# Designing a minibinder against Leptospira CheW

A tryptophan in a loop near the end of the chain is the landmark of this site on CheW, a chemotaxis protein from an unclassified Leptospira. Nearby lie methionines, hydrophobic strands and an acidic loop.

Target sequence: MSSDKEDNQYLIFLLEQEAFGLPILKIKEIIEHTEITRVPMMPKFIPGVINLRGNVVPVVDLNSRFYNIPTKINRKTCIIILESELEDSKIDVGVLVDIVNEVVEINEVEAAPTFGSTLKLEFVEGIGKIDDKFVVILNIDTVLDIRELTEWTEQEKALSTE

Starting binder, 94 residues: QSEEEYAELSEEQLAGFVFLLFLAAKGQISASSIRRRLRTRAGLDDDAADEIIEDFEEAAEGVETNEEVAEFLAEMMPRFRRQYRRLRRRRRRR

Here is the predicted structure of the unmutated complex.
Amino acid sequence: MSSDKEDNQYLIFLLEQEAFGLPILKIKEIIEHTEITRVPMMPKFIPGVINLRGNVVPVVDLNSRFYNIPTKINRKTCIIILESELEDSKIDVGVLVDIVNEVVEINEVEAAPTFGSTLKLEFVEGIGKIDDKFVVILNIDTVLDIRELTEWTEQEKALSTE
Amino acid sequence: QSEEEYAELSEEQLAGFVFLLFLAAKGQISASSIRRRLRTRAGLDDDAADEIIEDFEEAAEGVETNEEVAEFLAEMMPRFRRQYRRLRRRRRRR
Repeated sequence: MSSDKEDNQYLIFLLEQEAFGLPILKIKEIIEHTEITRVPMMPKFIPGVINLRGNVVPVVDLNSRFYNIPTKINRKTCIIILESELEDSKIDVGVLVDIVNEVVEINEVEAAPTFGSTLKLEFVEGIGKIDDKFVVILNIDTVLDIRELTEWTEQEKALSTE
Repeated sequence: QSEEEYAELSEEQLAGFVFLLFLAAKGQISASSIRRRLRTRAGLDDDAADEIIEDFEEAAEGVETNEEVAEFLAEMMPRFRRQYRRLRRRRRRR
């Protein structure tokens, strides 16, 4: 009997031509880009909301979050639906990405180096290898922490005061 | 000296609360979740938090389309800011 429950499978997607991965078991669904209703009072990395089957779902723009560059919307742009937690509630969150590529099997995810990363280590679960390329595996819990809407750290405040 | 940094919510934090209060008014998160968040991050006691939660529940009635949501959030932002500052000042006087 197999003990593999797809826990070694990752969805690969692109942000500014760089490959990233998310555990497939954490993904509720993937939808094509749909019109995002702007909510300008929100942080820049949350440009707005979508309606998903009657629920209002905030959308996180990972290009904005990681590179301070908004995602350029086109026919390949996708929204990945994941969960975030707030106290005793669970909230769906959409993640806007440039393109979704494929699902791959990655058997070992190694710890990210402490130095030399341009991405905050708190967002990184680890590093996987596909062929001869490395892929950053994102930590879903920290990247999509809805609690941040009411906590905003001094670091994030400084980034937003352009 | 930096009162705004330690005690007062930023505009972005106020917006975050307005959004979460709307989600609670629509039943997408529990009232207890936002009440707890208001207490721990906004410094509002349960009575003040419940006053705001009930206000949002009444105001959000009938808000359904994303356009209506965006308008609601924009209208409620100044309203919540005033409520928050009033209720925060009330606590200081005690």

Every structure and outcome here is a computed prediction, and none comes from an assay. Each mutant is built on and compared with the working design, initially the starting binder. Its substitutions carry forward only when predicted binding is stronger.

## 1. p.Glu12Met/p.Ala70Leu

Binder Glu12, in helix 1, rests against target Trp152, while Ala70, in helix 4, grazes target Thr37 and Arg38. Predicted binding is much weaker. No reliable binding pose emerges, so there are no contacts to show which substitution is responsible.

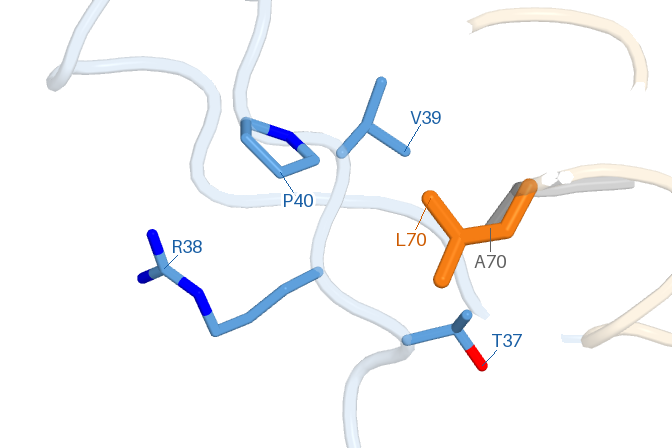
Position 70, p.Ala70Leu, beside target Thr37 to Pro40, with the old side chain gray, the new one orange and target residues blue. Each close-up shows one of several predicted models, with close polar atoms joined by dashes; a bond that most other predictions lack is treated as absent in the text.

## 2. p.Phe19Ile/p.Arg37Tyr

In helix 1, binder Phe19 lies against target Met42, Val49, Pro58 and Leu149. Arg37, in helix 2, forms salt bridges with target Glu87 and Glu151, close to the like-charged Arg147.

The mutant has weaker predicted binding. Ile19 gains target Ile46 but loses Val49 and Leu149, and Tyr37 trades the salt bridges for hydrogen bonds to target Arg147's backbone and Thr150. The pose shifts and hydrogen bonds to target Asp88 disappear, so the cost may be spread across the interface.

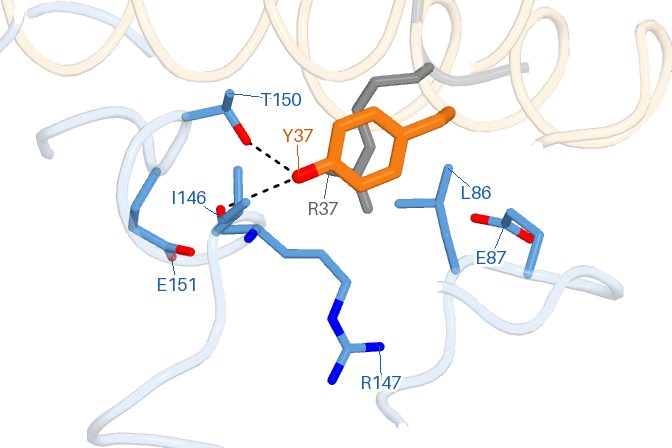
The p.Arg37Tyr substitution among target Leu86, Glu87, Arg147, Thr150 and Glu151.

## 3. p.Ser10Asp/p.Gln13Glu

Binder Ser10, just before helix 1, brushes target Trp152, and Gln13 lightly touches target Leu149 to Trp152. Predicted binding weakens. Asp10 has no lasting contact and Glu13 remains peripheral. Added negative charge plausibly suits this region poorly, given target Glu151 and Glu156.

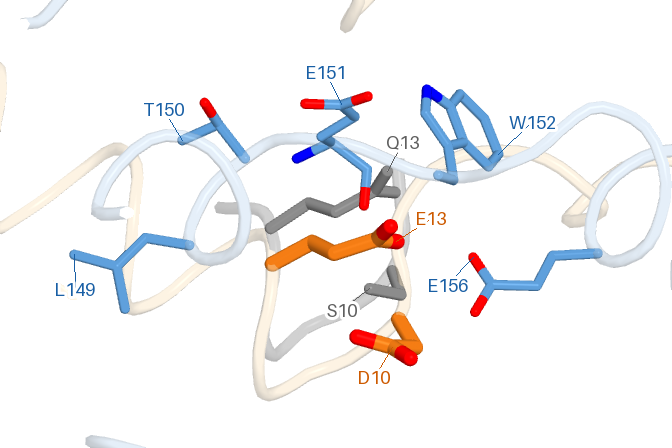
Both p.Gln13Glu and p.Ser10Asp, with target Leu149 to Trp152 and Glu156.

## 4. p.Glu12Ser/p.Asn66Val

Binder Glu12 leans on target Trp152. Asn66, in helix 4, contacts target Thr37 and Asn51, hydrogen-bonding to the threonine. Here predicted binding is far weaker. Ser12 leaves the tryptophan and bonds to target Glu156, while Val66 loses its hydrogen bond but adds packing against target Val49 and Ile50. These contacts do not explain so large a drop.

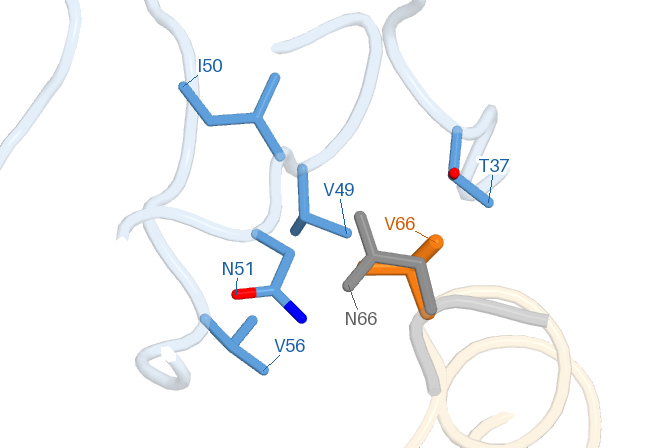
A view of p.Asn66Val near target Thr37, Val49, Ile50 and Asn51.

## 5. p.Phe19Leu/p.Ala74Met

Binder Phe19 covers the hydrophobic patch around target Val49, and Ala74, in helix 4, just reaches target Met41. The result is weaker predicted binding. Leu19 only skims the patch, Met74 meets target Pro40, and binder Asn66 loses target Thr37. The bulkier methionine may displace helix 4, though its effect cannot be separated from the leucine's.

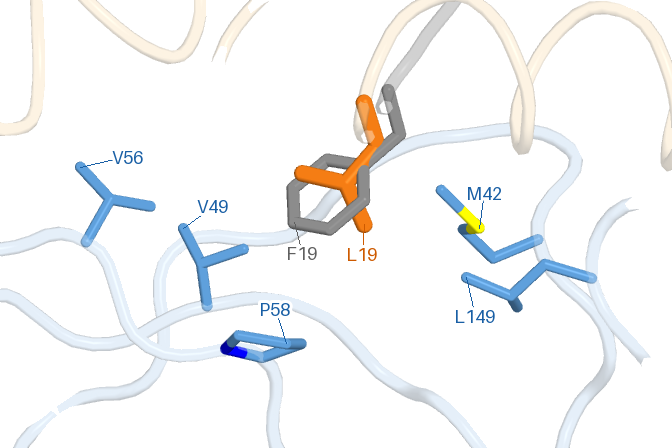
The p.Phe19Leu substitution facing target Met42, Val49, Val56, Pro58 and Leu149.

## 6. p.Glu12Arg/p.Asn66Pro

Binder Glu12 again starts against target Trp152, and Asn66 against target Thr37 and Asn51. Predicted binding is stronger, and this becomes the working design.

Arg12 forms a salt bridge with target Glu156, packs against Leu149, and hydrogen-bonds to the backbone of Glu148, Leu149 and Glu151. A long, positive side chain suits such a cluster of oxygens, making it the likelier contributor. Pro66 keeps the old packing without the hydrogen bond, which therefore seems dispensable.

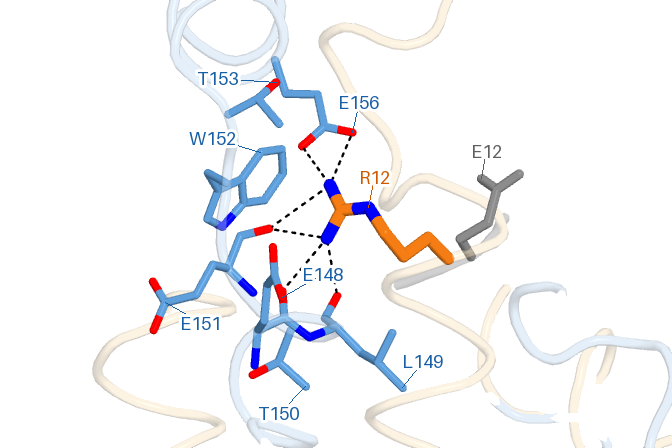
Position 12, p.Glu12Arg, alongside target Glu148 to Thr153 and Glu156.

## 7. p.Ala7Arg/p.Glu8Asp/p.Ala15Gly/p.Phe19Asp

In the binder's opening loop, Ala7 has no regular contact and Glu8 grazes target Trp152. Ala15 sits on target Met41, and Phe19 on the hydrophobic patch. Predicted binding becomes much weaker, and no dependable pose is found. Burying aspartate among nonpolar groups is a likely penalty, and glycine may also loosen helix 1.

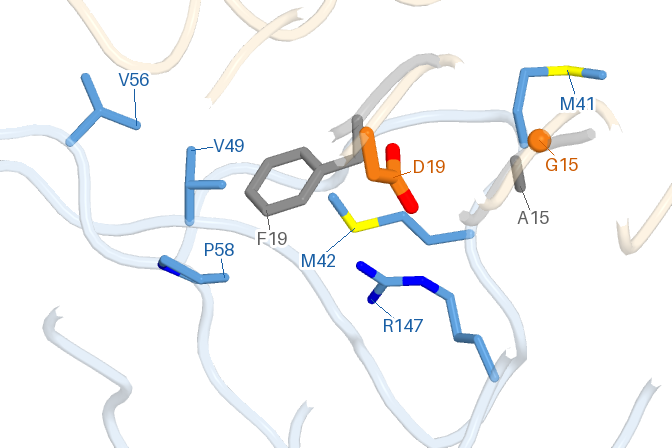
Both p.Phe19Asp and p.Ala15Gly, with target Met41, Met42, Val49, Val56 and Pro58.

## 8. p.Ala70Trp/p.Tyr84Met

Binder Ala70 lightly touches target Thr37 to Val39 and Met41, while Tyr84, further along helix 4, has no consistent contact. This pair gives far weaker predicted binding. The binder adopts a different pose, with Trp70 against another surface that includes target Pro113, Leu121 and Ile127; Met84 stays unengaged. Together with the leucine in mutant 1, this suggests little room at position 70.

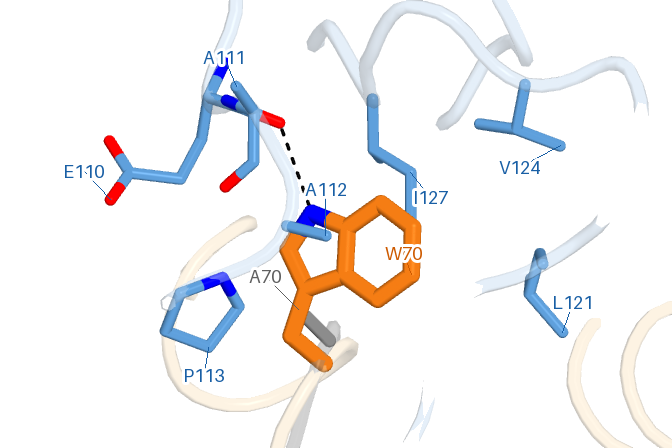
The p.Ala70Trp substitution near target Glu110 to Pro113, Leu121 and Ile127, with the old binder laid onto the new pose.

## 9. p.Leu20Phe/p.Ile52Leu

Binder Leu20, in helix 1, contacts target Leu86, while Ile52, in helix 3, is off the interface. Predicted binding strengthens, and both substitutions join the working design. Phe20 keeps target Leu86 and also reaches Ile146 and Thr150. Since Leu52 stays clear of the target, the ring's wider nonpolar coverage is the probable reason.

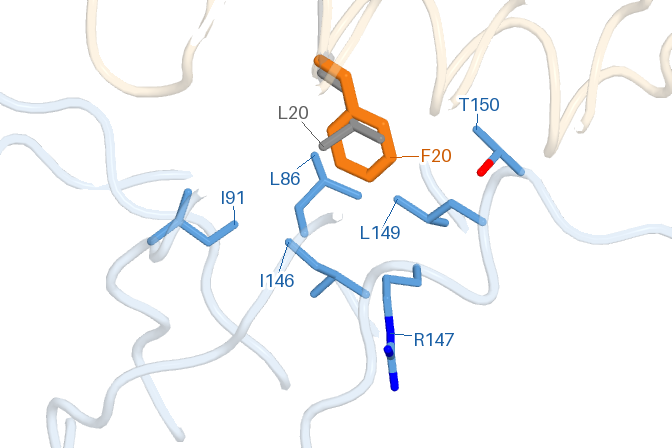
A view of p.Leu20Phe among target Leu86, Ile91, Ile146 and Thr150.

## 10. p.Ser33Glu/p.Arg37Leu/p.Leu73Val/p.Met77Ala

In helix 2, binder Ser33 hydrogen-bonds to the target's Leu86 to Ser89 loop, and Arg37 pairs with target Glu87 and Glu151 beside Arg147. In helix 4, Leu73 contacts target Val39 and Met77 contacts target Met41.

With stronger predicted binding, this mutant becomes the working design. Glu33 bonds to the backbone of target Glu87 and Asp88, despite the nearby negative charge. Leu37 gives up the salt bridges and packs against target Arg147, possibly helping by removing repulsion. Val73 and Ala77 keep their partners with less bulk. No single substitution can take the credit.

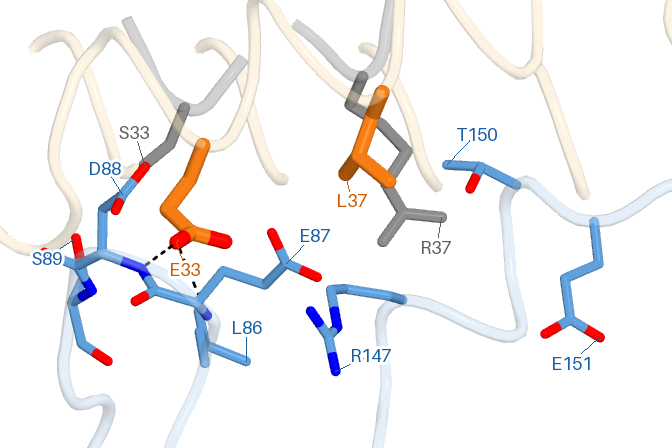
Both p.Ser33Glu and p.Arg37Leu, with target Leu86 to Ser89, Arg147 and Glu151.

## 11. p.Glu11Gln/p.Arg12Asn/p.Phe19Asn/p.Val73His

Binder Glu11 touches target Met41, Arg12 holds target Glu156 and the nearby backbone, Phe19 covers the hydrophobic patch, and Val73 meets target Val39. Predicted binding is much weaker. Gln11 and His73 retain their partners, but Asn12 keeps only target Leu149, and Asn19 only target Met42. Losing the arginine's bonds while making position 19 polar probably accounts for much of the decline.

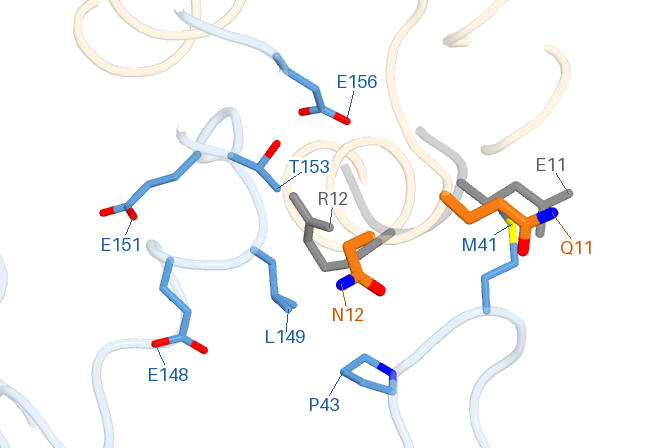
Both p.Arg12Asn and p.Glu11Gln, with target Met41, Pro43, Leu149, Glu151 and Glu156.

## 12. p.Leu9Ile/p.Phe19Leu/p.Arg36Ala/p.Glu67Arg

Binder Leu9 rests on target Trp152, and Phe19 on target Met42, Val49 and Pro58. Arg36 contacts target Glu87 and pairs with Asp88, while Glu67 skims target Thr37.

Predicted binding is essentially unchanged, so the working design stays. Ile9 and Arg67 make only slight contact, Leu19 retains just target Met42, and Ala36 disengages. Apparently neither the ring at 19 nor the salt bridge from 36 is essential in this combination.

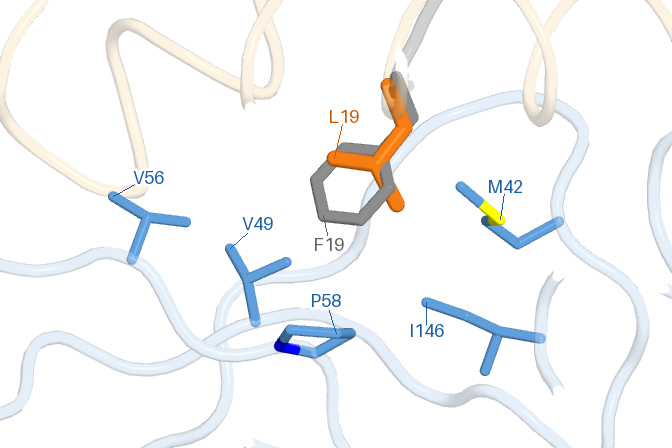
Position 19, p.Phe19Leu, beside target Met42, Val49, Val56, Pro58 and Ile146.

## 13. p.Arg41Glu/p.Ala77Phe

Binder Arg41, in helix 2, forms a salt bridge with target Glu151 and hydrogen bonds with Arg147, Thr150 and Trp152. Ala77 sits against target Met41. Much weaker predicted binding follows. Glu41 loses those bonds and merely touches target Glu151, now a like charge. That reversal is the likely cause, although Phe77, still on target Met41, may add crowding.

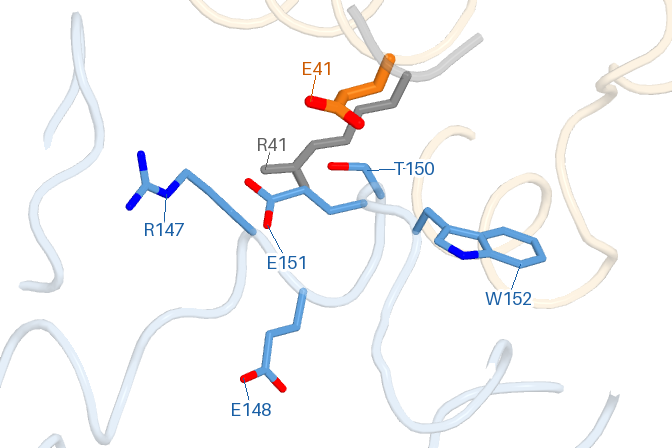
The p.Arg41Glu substitution near target Arg147, Thr150, Glu151 and Trp152.

## 14. p.Ala7Arg/p.Arg12Leu/p.Leu37Arg/p.Glu64Leu

Binder Ala7 now contacts target Trp152, Arg12 bonds to target Glu156 and the nearby backbone, and Leu37 lies on target Arg147. Glu64, in a loop, grazes target Val56.

The mutant's predicted binding is far weaker. Arg7 keeps the tryptophan and Leu64 stays marginal. Leu12 retains only target Pro43, while Arg37 bonds to target Thr150 but faces Arg147 without its former salt bridges. Lost bonds at 12 and repulsion at 37 could both contribute.

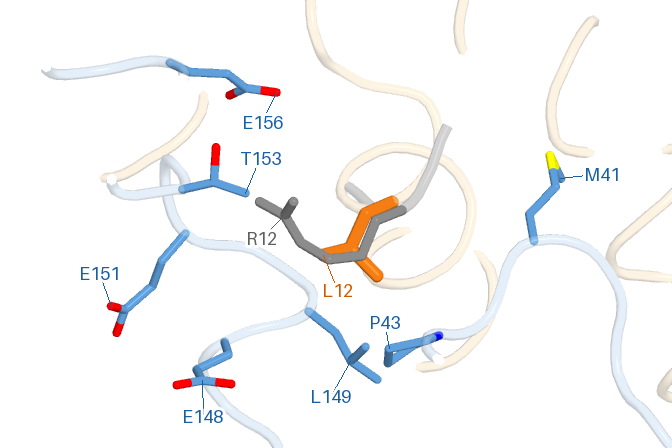
A view of p.Arg12Leu with target Pro43, Leu149, Glu151 and Glu156.

## 15. p.Glu8Trp/p.Gln13Asn

Binder Glu8 brushes target Trp152. Gln13 packs against target Thr150 and Trp152 and bonds to the backbone of Thr150 and Glu151. Predicted binding comes out weaker. Trp8 only skims target Trp152 and Ser160. Asn13 bonds to the backbone of target Leu149 and Glu151 but loses the packing, perhaps because it is shorter.

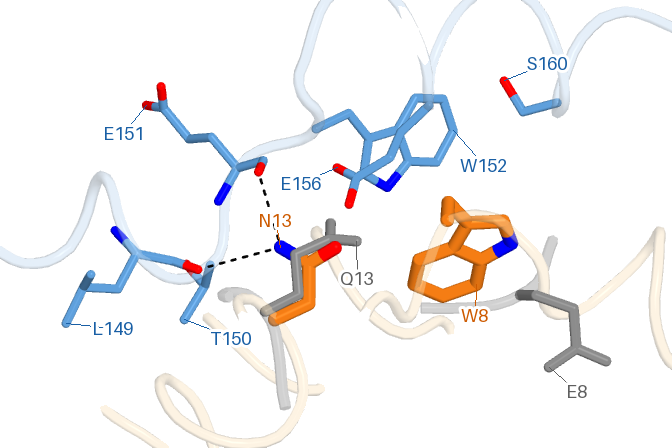
Both p.Gln13Asn and p.Glu8Trp, with target Leu149 to Trp152 and Ser160.

## What this target wants

The best design is mutant 10, with much stronger predicted binding than the start and a confidently modelled interface. It carries p.Glu12Arg/p.Leu20Phe/p.Ser33Glu/p.Arg37Leu/p.Ile52Leu/p.Asn66Pro/p.Leu73Val/p.Met77Ala.

Final sequence: QSEEEYAELSERQLAGFVFFLFLAAKGQISASEIRRLLRTRAGLDDDAADELIEDFEEAAEGVETPEEVAEFVAEMAPRFRRQYRRLRRRRRRR

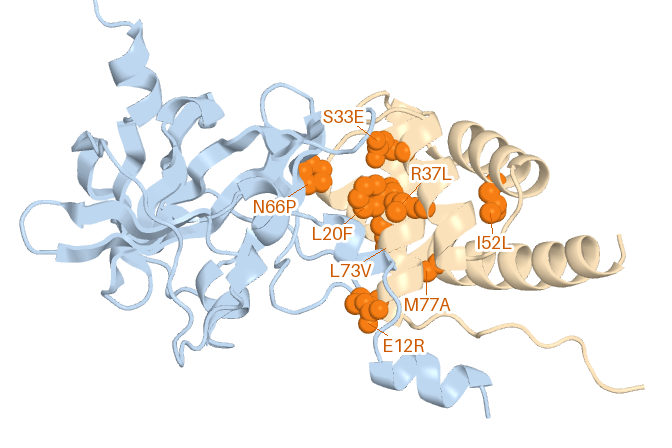
The final complex, with the target pale blue, the binder pale orange and side chains that differ from the start as orange spheres.

Substitutions always came in groups, so preferences at individual positions are inferences. The predictions favor arginines at binder positions 12 and 41, pairing with target Glu156 and Glu151 and bonding to the neighbouring backbone, with glutamine at 13 against target Trp152. They favor nonpolar side chains in the middle: phenylalanine at 19 over target Met42, Val49 and Pro58 (leucine is sometimes tolerated), phenylalanine at 20 by target Ile146, and leucine at 37 by target Arg147. Binder Ser30, Ser32 and Glu33 supply hydrogen bonds to the target's acidic loop, while compact residues at 66, 70, 73 and 77 line target Thr37 to Met41.

The predictions argue against acids at binder positions 10, 13 and 41, polar groups at 19, bulk at 70, and giving up the arginine at 12.